The surface this binder covers is a patch of helices and loops on an NAD(P)-binding protein from Leotiomycetes, mixing hydrophobic side chains with histidines and a few charged residues. The binder is an antibody Fv. All structures and binding effects here are computed predictions, not measurements.

Target sequence: MASRKLILTISASLHLAGHPISSILSKQWSLAPPELSSRFENIGYQVDPTDPNTVSGLRKVIKERQWDGIIFGWCIRGHVEFTELFEKLVQVAFKELIKNRNGRVEGNEVKVMFCEGPGGLVKAVARNFPGGL

Starting Fv: VH: EVQLVESGGGLVQPGGSLRLSCAASGFTSDYYLMHWVRQAPGKGLEWVASIFPYLDGTSYADSVKGRFTISADTSKNTAYLQMNSLRAEDTAVYYCARSDLSGPFPNNYFEYWGQGTLVTVSS VL: DIQMTQSPSSLSASVGDRVTITCRASQSIIDFLAWYQQKPGKAPKLLIYSASYLQSGVPSRFSGSRSGTDFTLTISSLQPEDFATYYCQQYLTVPTTFGQGTKVEIK

Here is the predicted structure of the unmutated complex.
């Protein structure tokens, strides 16, 4: 009966590593325990650093759904070359999350999360959404 | 102190196979990329393949897809390039290269290089 | 794929000269550009990453800069050990690609 928590993962994985974020998410969640993976729907936003509209694209994706959490992927946060892009992505996300929060139930706030790499995606979600089995 | 040593180069006929090895020593990071970059005689540099063992990820230049396979044995600190269906245009010095960063962030520029191993594909 | 166009293909210079090498990307690569030095019979050596960051151990006479999709490697006062071939590399997108090289020769 409980609906899945909705998580957005933001990544430049396709450009930097040749792997779409959707493929990375599918693989990592397939390795998670079923009692954990059944609680979450984790959708990727594929940042295209060569597209001048990539930041406004993130804004649109955030506005379209009621997100429970957002993960900023390691490939953006960990590259100094992305400093300005990362700043813009963070600014856009926080601005939209603050707007979204005004209608949310107390104590059910959107979680902003980070992971140390693909193997850390499930761990990041688990530590921010404890809820037992 | 850090070192990359390639081996396995040689003369091979078109259609043949070779396996190159790159032994790494002196490195302390568990988060790294290994690369193969080649240089035909008198020509520039061409990226061939990369592996990020932590991500279980590989990537290949279009010119070698389906013919070459990059792999790594992290217990031996060694990367490999299996080269099949070799062609004359594969003749080059093959360099092993490595990218380290603090933490688990991949880096596609080449911080460390081996001395290269020559592969000659000729009748 | 992103093409990197290097110029000039070669140049002659004297010790003490200021040398400038340029590299143009076929599309935006932000600051995802590296410079390498290669001497005959040797492997390339990383000089600069992120367009302008000097690799550890590289002399301060080397510098890099960016203007849009145009990137410049500058050697402020050429030394005898700087006669070599120089390559740029974009590493924003797979496949990573190199410029064709610039040979710096003794005048």
């Amino acid at each position: 009966m409980a609906s899945r928590k909705l998580i957005l993962t933001i990544s430049a994985s396709l450009h930097l590593a040749g792997h779409p974020i959707s493929s990375i998410l599918s693989k990592q969640w397939s390795l998670a325990p079923p009692e954990l993976s059944s609680r979450f729907e984790n959708i990727g936003y594929q940042v295209d650093p060569t597209d001048p509209n990539t930041v406004s694209g993130l804004r649109k994706v955030i506005k379209e759904r009621q997100w429970d959490g957002i993960i900023f992927g390691w490939c953006i946060r960990g590259h100094v070359e992305f400093t300005e892009l990362f700043e813009k992505l963070v600014q856009v996300a926080f601005k939209e999350l603050i707007k979204n929060r005004n209608g949310r139930v107390e104590g059910n706030e959107v979680k902003v999360m980070f992971c140390e790499g693909p193997g850390g995606l499930v761990k990041a979600v688990a530590r921010n959404f404890p809820g037992g089995l | 102190e850090v070192q990359l040593v390639e081996s396995g180069g040689g003369l091979v006929q078109p259609g043949g196979s070779l396996r190159l090895s790159c032994a790494a020593s002196g490195f302390t990071s568990d988060y790294y990329l290994m690369h193969w970059v080649r240089q035909a005689p008198g020509k520039g540099l061409e990226w061939v393949a990369s592996i990020f063992p932590y991500l279980d990820g590989t990537s290949y230049a279009d010119s070698v897809k389906g013919r070459f396979t990059i792999s790594a044995d992290t217990s031996k600190n060694t990367a490999y390039l299996q080269m099949n269906s070799l062609r004359a245009e594969d003749t080059a010095v093959y360099y092993c290269a490595r990218s380290d960063l603090s933490g688990p962030f991949p880096n596609n520029y080449f911080e460390y290089w081996g001395q290269g191993t020559l592969v000659t594909v000729s009748s | 794929d992103i093409q990197m166009t290097q110029s000039p293909s070669s140049l002659s210079a004297s010790v003490g000269d200021r040398v400038t090498i340029t590299c143009r990307a076929s599309q935006s690569i932000i600051d995802f550009l590296a410079w390498y030095q290669q001497k005959p019979g040797k492997a390339p050596k990383l000089l600069i990453y992120s367009a302008s960051y000097l690799q550890s151990g590289v002399p301060s006479r080397f510098s890099g800069s960016r203007s849009g999709t145009d990137f410049t490697l500058t050697i402020s006062s050429l030394q005898p050990e700087d006669f070599a071939t120089y390559y740029c590399q974009q590493y924003l997108t797979v496949p990573t690609t190199f410029g064709q090289g610039t040979k710096v020769e003794i005048k």

Binder residues are marked heavy or light, and the rest belong to the target. Numbering runs sequentially along each chain, without an antibody scheme. Each candidate is built on, and compared with, the best design so far, called the baseline.

The first candidate combines heavy F105K, light Q27R and light D31E, and it is predicted to bind less tightly. In the starting design, heavy F105 in CDR-H3 rests against target W74 and G78, while in CDR-L1 light Q27 grazes T50 and light D31 lies against E81. The candidate has no reliable pose, so its contacts are unknown. Trading an aromatic ring for a charge beside tryptophan is a plausible cost, but the mutations can't be separated. None is kept.

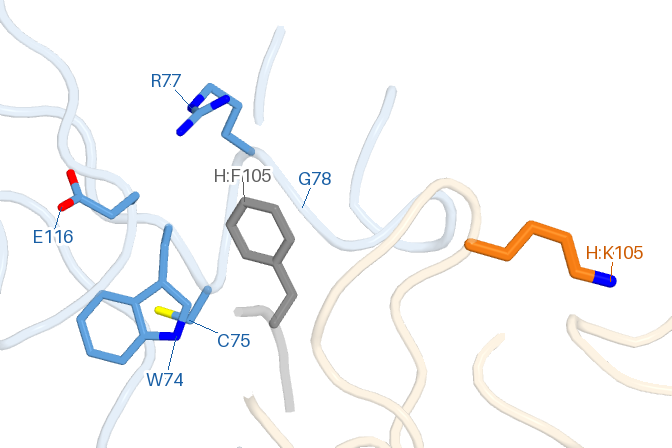
Heavy F105K with target W74, C75, R77, G78 and E116, showing the old side chain in gray, the new one in orange and target residues in blue. In every panel, a dashed line is a polar contact in that particular model; the description keeps to bonds found in a majority of the models.

Once heavy L55I, heavy N107R and light I30Y go in, the binder is predicted to hold the target more tightly. In CDR-H2, heavy L55 touches P118, whereas isoleucine also reaches H19 and I24. Heavy 107 in CDR-H3 goes from no steady contact to brushing H79. Light Y30 keeps the isoleucine's contact with F82, adds packing against P49 and hydrogen bonds to that proline's backbone. A ring tipped with a hydroxyl suits such a spot, though the gain belongs to the set. All three enter the baseline.

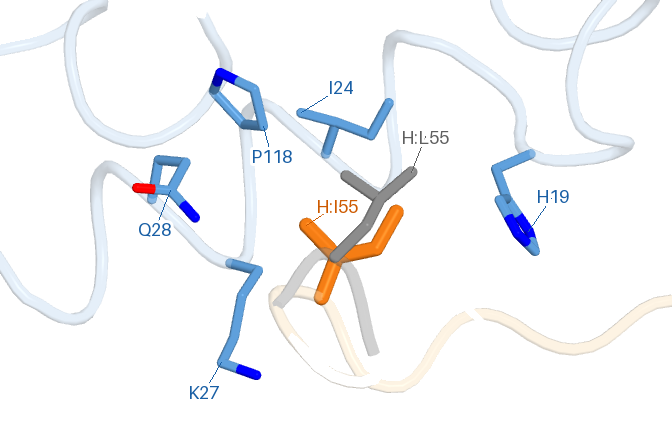
Heavy L55I with target H19, I24, K27, Q28 and P118.

Light F32Y comes out looser than the baseline in the prediction. This CDR-L1 phenylalanine nestles among target L16, H79, E81 and F82. The tyrosine version can't be placed with confidence, but one reading is that the site has little room for an added hydroxyl. Phenylalanine stays.

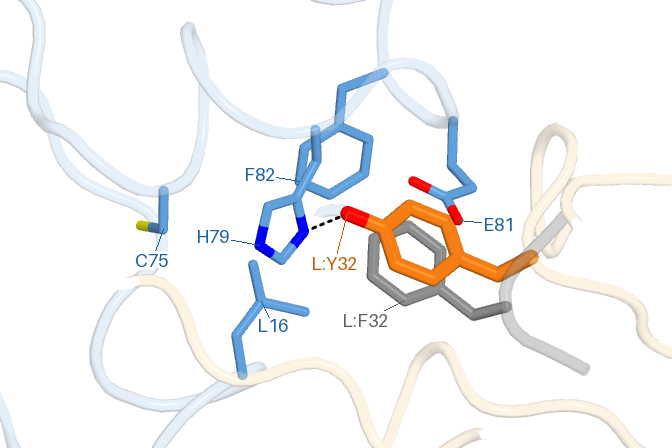
Light F32Y with target L16, C75, H79, E81 and F82.

The reversion heavy I55L is expected to bind about as tightly as the baseline. Leucine keeps H19 but gives up I24 and P118. Elsewhere, heavy R107 gains a salt bridge to E81 and light Y30 reaches L85. Either aliphatic isomer seems to serve, which suggests that the earlier gain owes more to one or both of the other mutations. The baseline retains isoleucine.

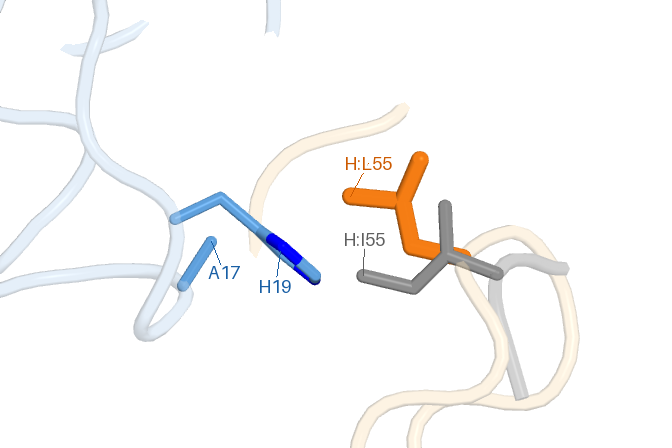
Heavy I55L with target A17 and H19.

Light F32D is predicted to leave the binder holding on far less tightly. No dependable pose emerges, but aspartate removes the ring that contacts L16, H79, E81 and F82, and would put a negative charge near target E81. Lost packing and repulsion could both contribute. The mutation is dropped.

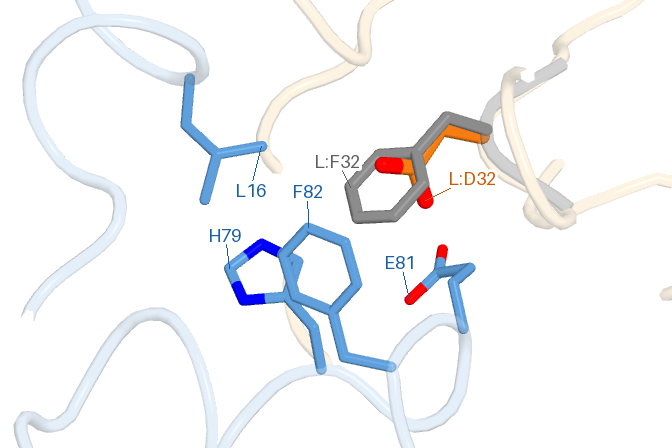
Light F32D with target L16, H79, E81 and F82.

With light L92P in place, predicted binding is looser. The CDR-L3 leucine lies against target P49 and F82, and where proline would sit is uncertain. Proline has a shorter reach and restricts the backbone, so it may lose that packing or bend the loop. The baseline is unchanged.

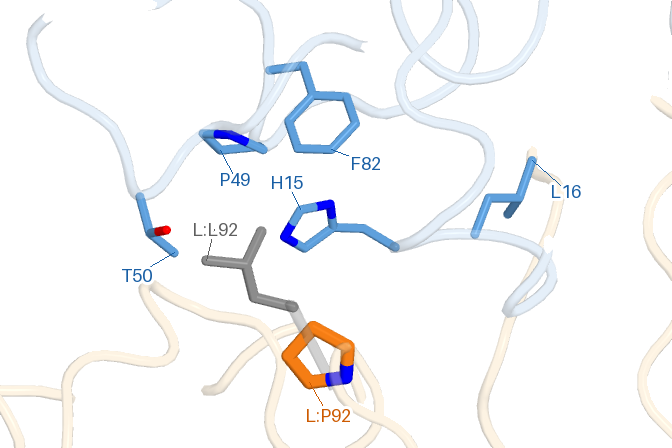
Light L92P with target H15, L16, P49, T50 and F82.

For light L92Y, the predicted result is much weaker binding than the baseline. Again there is no trustworthy structure to inspect. Tyrosine may be too bulky for the space leucine fills beside P49 and F82. Taken with proline, this suggests that the site is particular about shape, and leucine remains.

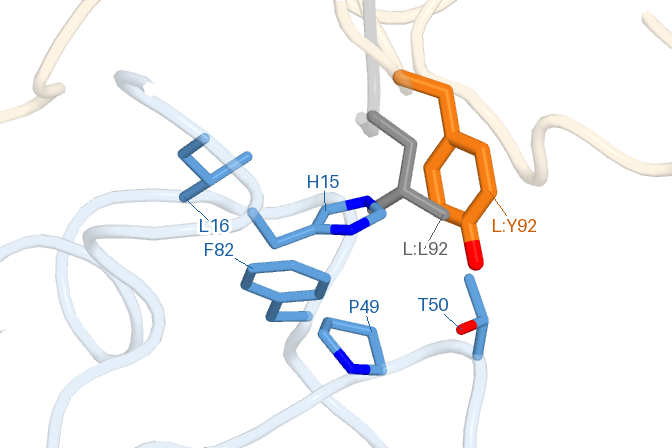
Light L92Y with target H15, L16, P49, T50 and F82.

The candidate carrying light D31N, light F32Y and light S50N is computed to bind far less tightly than the baseline. All three original residues touch target E81, with light S50 in CDR-L2 supplying a hydrogen bond. Their replacements' contacts are unresolved. Light F32Y alone costs less, so the asparagines seem to add to the penalty, though we can't say which matters. The set is discarded.

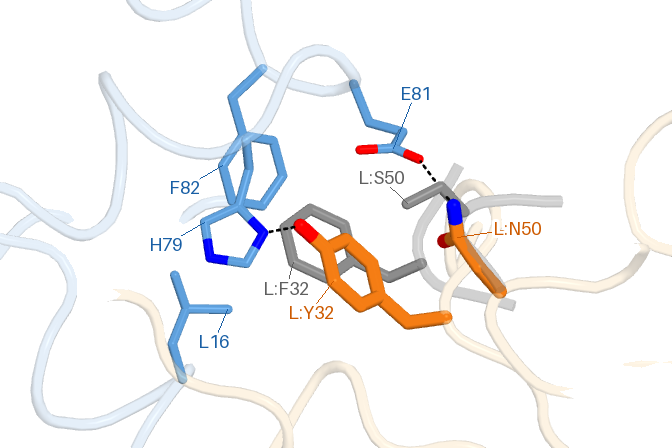
Light F32Y and light S50N with target L16, H79, E81 and F82.

Light Y91R is expected to make the binder grip more tightly. The local contacts don't explain it: this CDR-L3 tyrosine hydrogen bonds to E81, while arginine only skims L16. The additions appear on the other chain, where heavy F52 meets P118, heavy L101 meets W74 and heavy F105 meets V80. Perhaps the whole Fv settles a little differently. Light R91 joins the baseline.

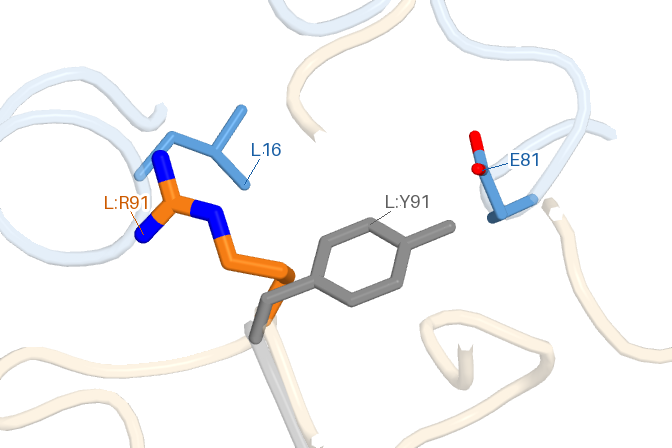
Light Y91R with target L16 and E81.

Once heavy G57H, heavy F105V and light Y53K are introduced, modelled binding becomes much looser. In the baseline, heavy G57 in CDR-H2 just reaches H19, heavy F105 leans on V80, and light Y53 in CDR-L2 makes glancing contact with V80. The candidate has no convincing pose. Histidine might crowd a turn that needs glycine, or losing the aromatic rings might cost packing, but neither idea is tested alone. None carries forward.

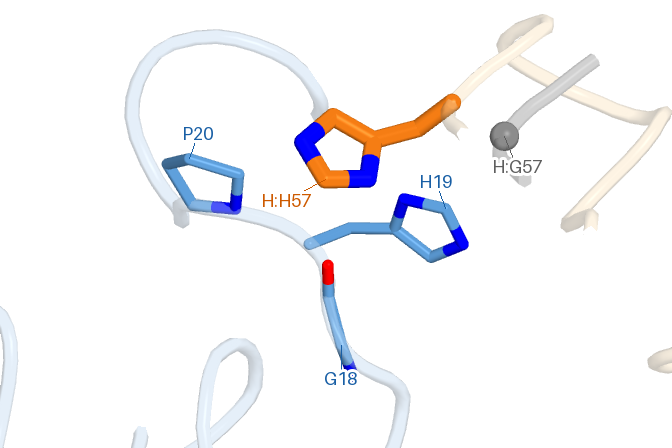
Heavy G57H with target G18, H19 and P20.

Heavy T58S, light F32H and light T93H together give a binder that is predicted to be far looser than the baseline. Heavy T58 has a backbone hydrogen bond with H19, light T93 sits at the fringe of H15 and T50, and light F32 occupies its usual site. The new contacts can't be assigned. Given the other substitutions at light 32, the smaller, more polar histidine there is a reasonable suspect, though unproven. The baseline stands.

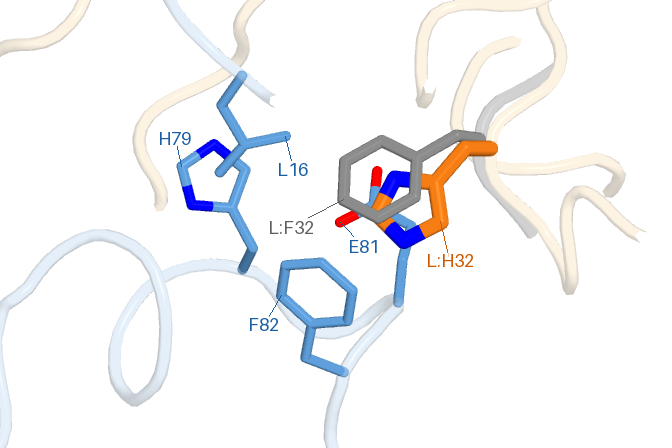
Light F32H with target L16, H79, E81 and F82.

The light Y30R candidate is predicted to bind much less tightly than the baseline. Tyrosine lies against P49 and F82 and hydrogen bonds to the P49 backbone, while the arginine version finds no clear placement. Arginine can donate hydrogen bonds too, but its flexible, charged side chain is presumably a poor substitute for a ring on this hydrophobic patch. Tyrosine is kept.

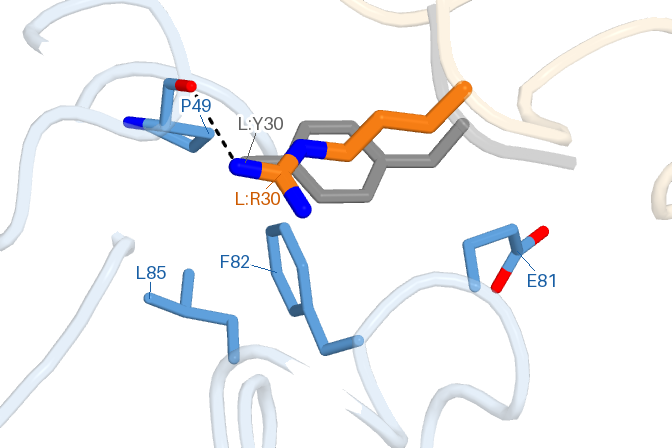
Light Y30R with target P49, E81, F82 and L85.

Heavy F52L leaves computed binding about as tight as before. The CDR-H2 phenylalanine contacts P118, whereas leucine only grazes A17. Heavy Y54 picks up a hydrogen bond to Q28 and packing against P118. Meanwhile, heavy Y31 and heavy Y54 lose G119, and heavy F105 loses V80. The gains and losses appear to cancel, and the baseline keeps phenylalanine.

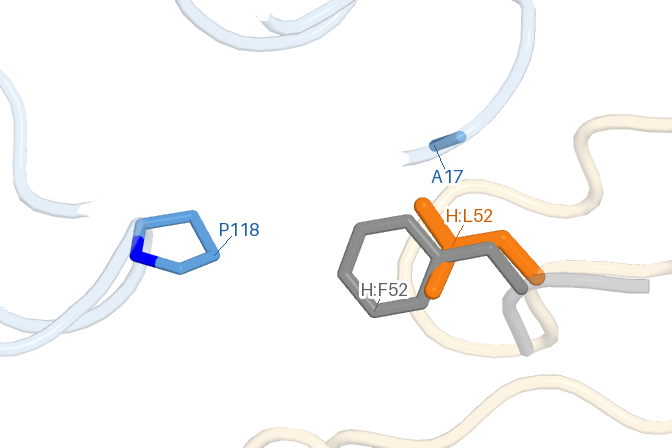
Heavy F52L with target A17 and P118.

With light S50R in place, the binder is expected to hold the target far more tightly. Serine hydrogen bonds to E81 and rests against it, and arginine keeps the packing while forming a salt bridge. Charge pairing is the natural inference, especially since acidic light D31 also lies close to E81. The heavy chain's contacts shift too: heavy L33 gains A17, heavy F52 trades P118 for H19 and I24, heavy Y54 loses G119, and heavy T58 loses its hydrogen bond to H19. This becomes the baseline.

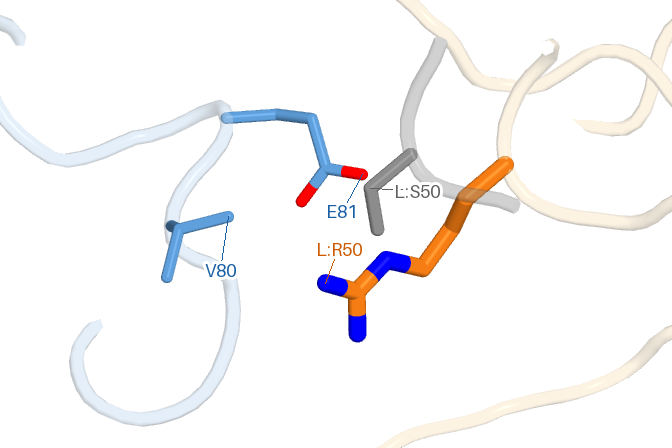
Light S50R with target V80 and E81.

That candidate is the best overall, carrying heavy L55I, heavy N107R, light I30Y, light Y91R and light S50R. Its interface is confidently modelled, and it is predicted to bind far more tightly than the starting Fv.

Final Fv: VH: EVQLVESGGGLVQPGGSLRLSCAASGFTSDYYLMHWVRQAPGKGLEWVASIFPYIDGTSYADSVKGRFTISADTSKNTAYLQMNSLRAEDTAVYYCARSDLSGPFPRNYFEYWGQGTLVTVSS VL: DIQMTQSPSSLSASVGDRVTITCRASQSIYDFLAWYQQKPGKAPKLLIYRASYLQSGVPSRFSGSRSGTDFTLTISSLQPEDFATYYCQQRLTVPTTFGQGTKVEIK

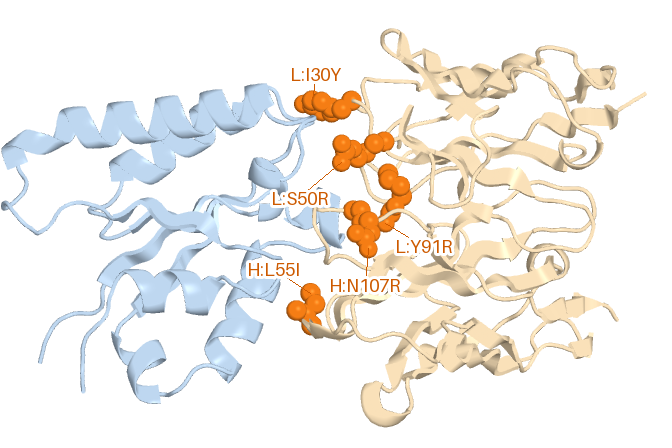
The whole final complex, with the target in pale blue, the binder in pale orange and side chains that differ from the start as orange spheres.

So what does this target want? On the light chain, the predictions favor arginine at light 50 to pair with target E81, phenylalanine at light 32 against H79, E81 and F82, and tyrosine at light 30 over P49 and F82. They also favor arginine at light 91 and leucine at light 92, both of which end up making backbone hydrogen bonds with H15.

The heavy chain mostly supplies packing. Heavy F52 and heavy I55 cover the area around H19 and I24, and leucine appears acceptable at either position. In the final model, heavy Y31 covers P118 and G119, heavy P106 sits among L16, W74 and H79, and heavy N108 hydrogen bonds to the backbone of H15 and L16, although no candidate tests these three.

The predictions argue against polar or charged replacements at light 32, even tyrosine, against arginine at light 30, and against proline or tyrosine at light 92. Replacing heavy F105 also deserves caution, though that evidence comes only from combined mutations. Overall, they favor well-fitted rings and aliphatic side chains on the hydrophobic patches, with a positive charge placed where it can reach E81.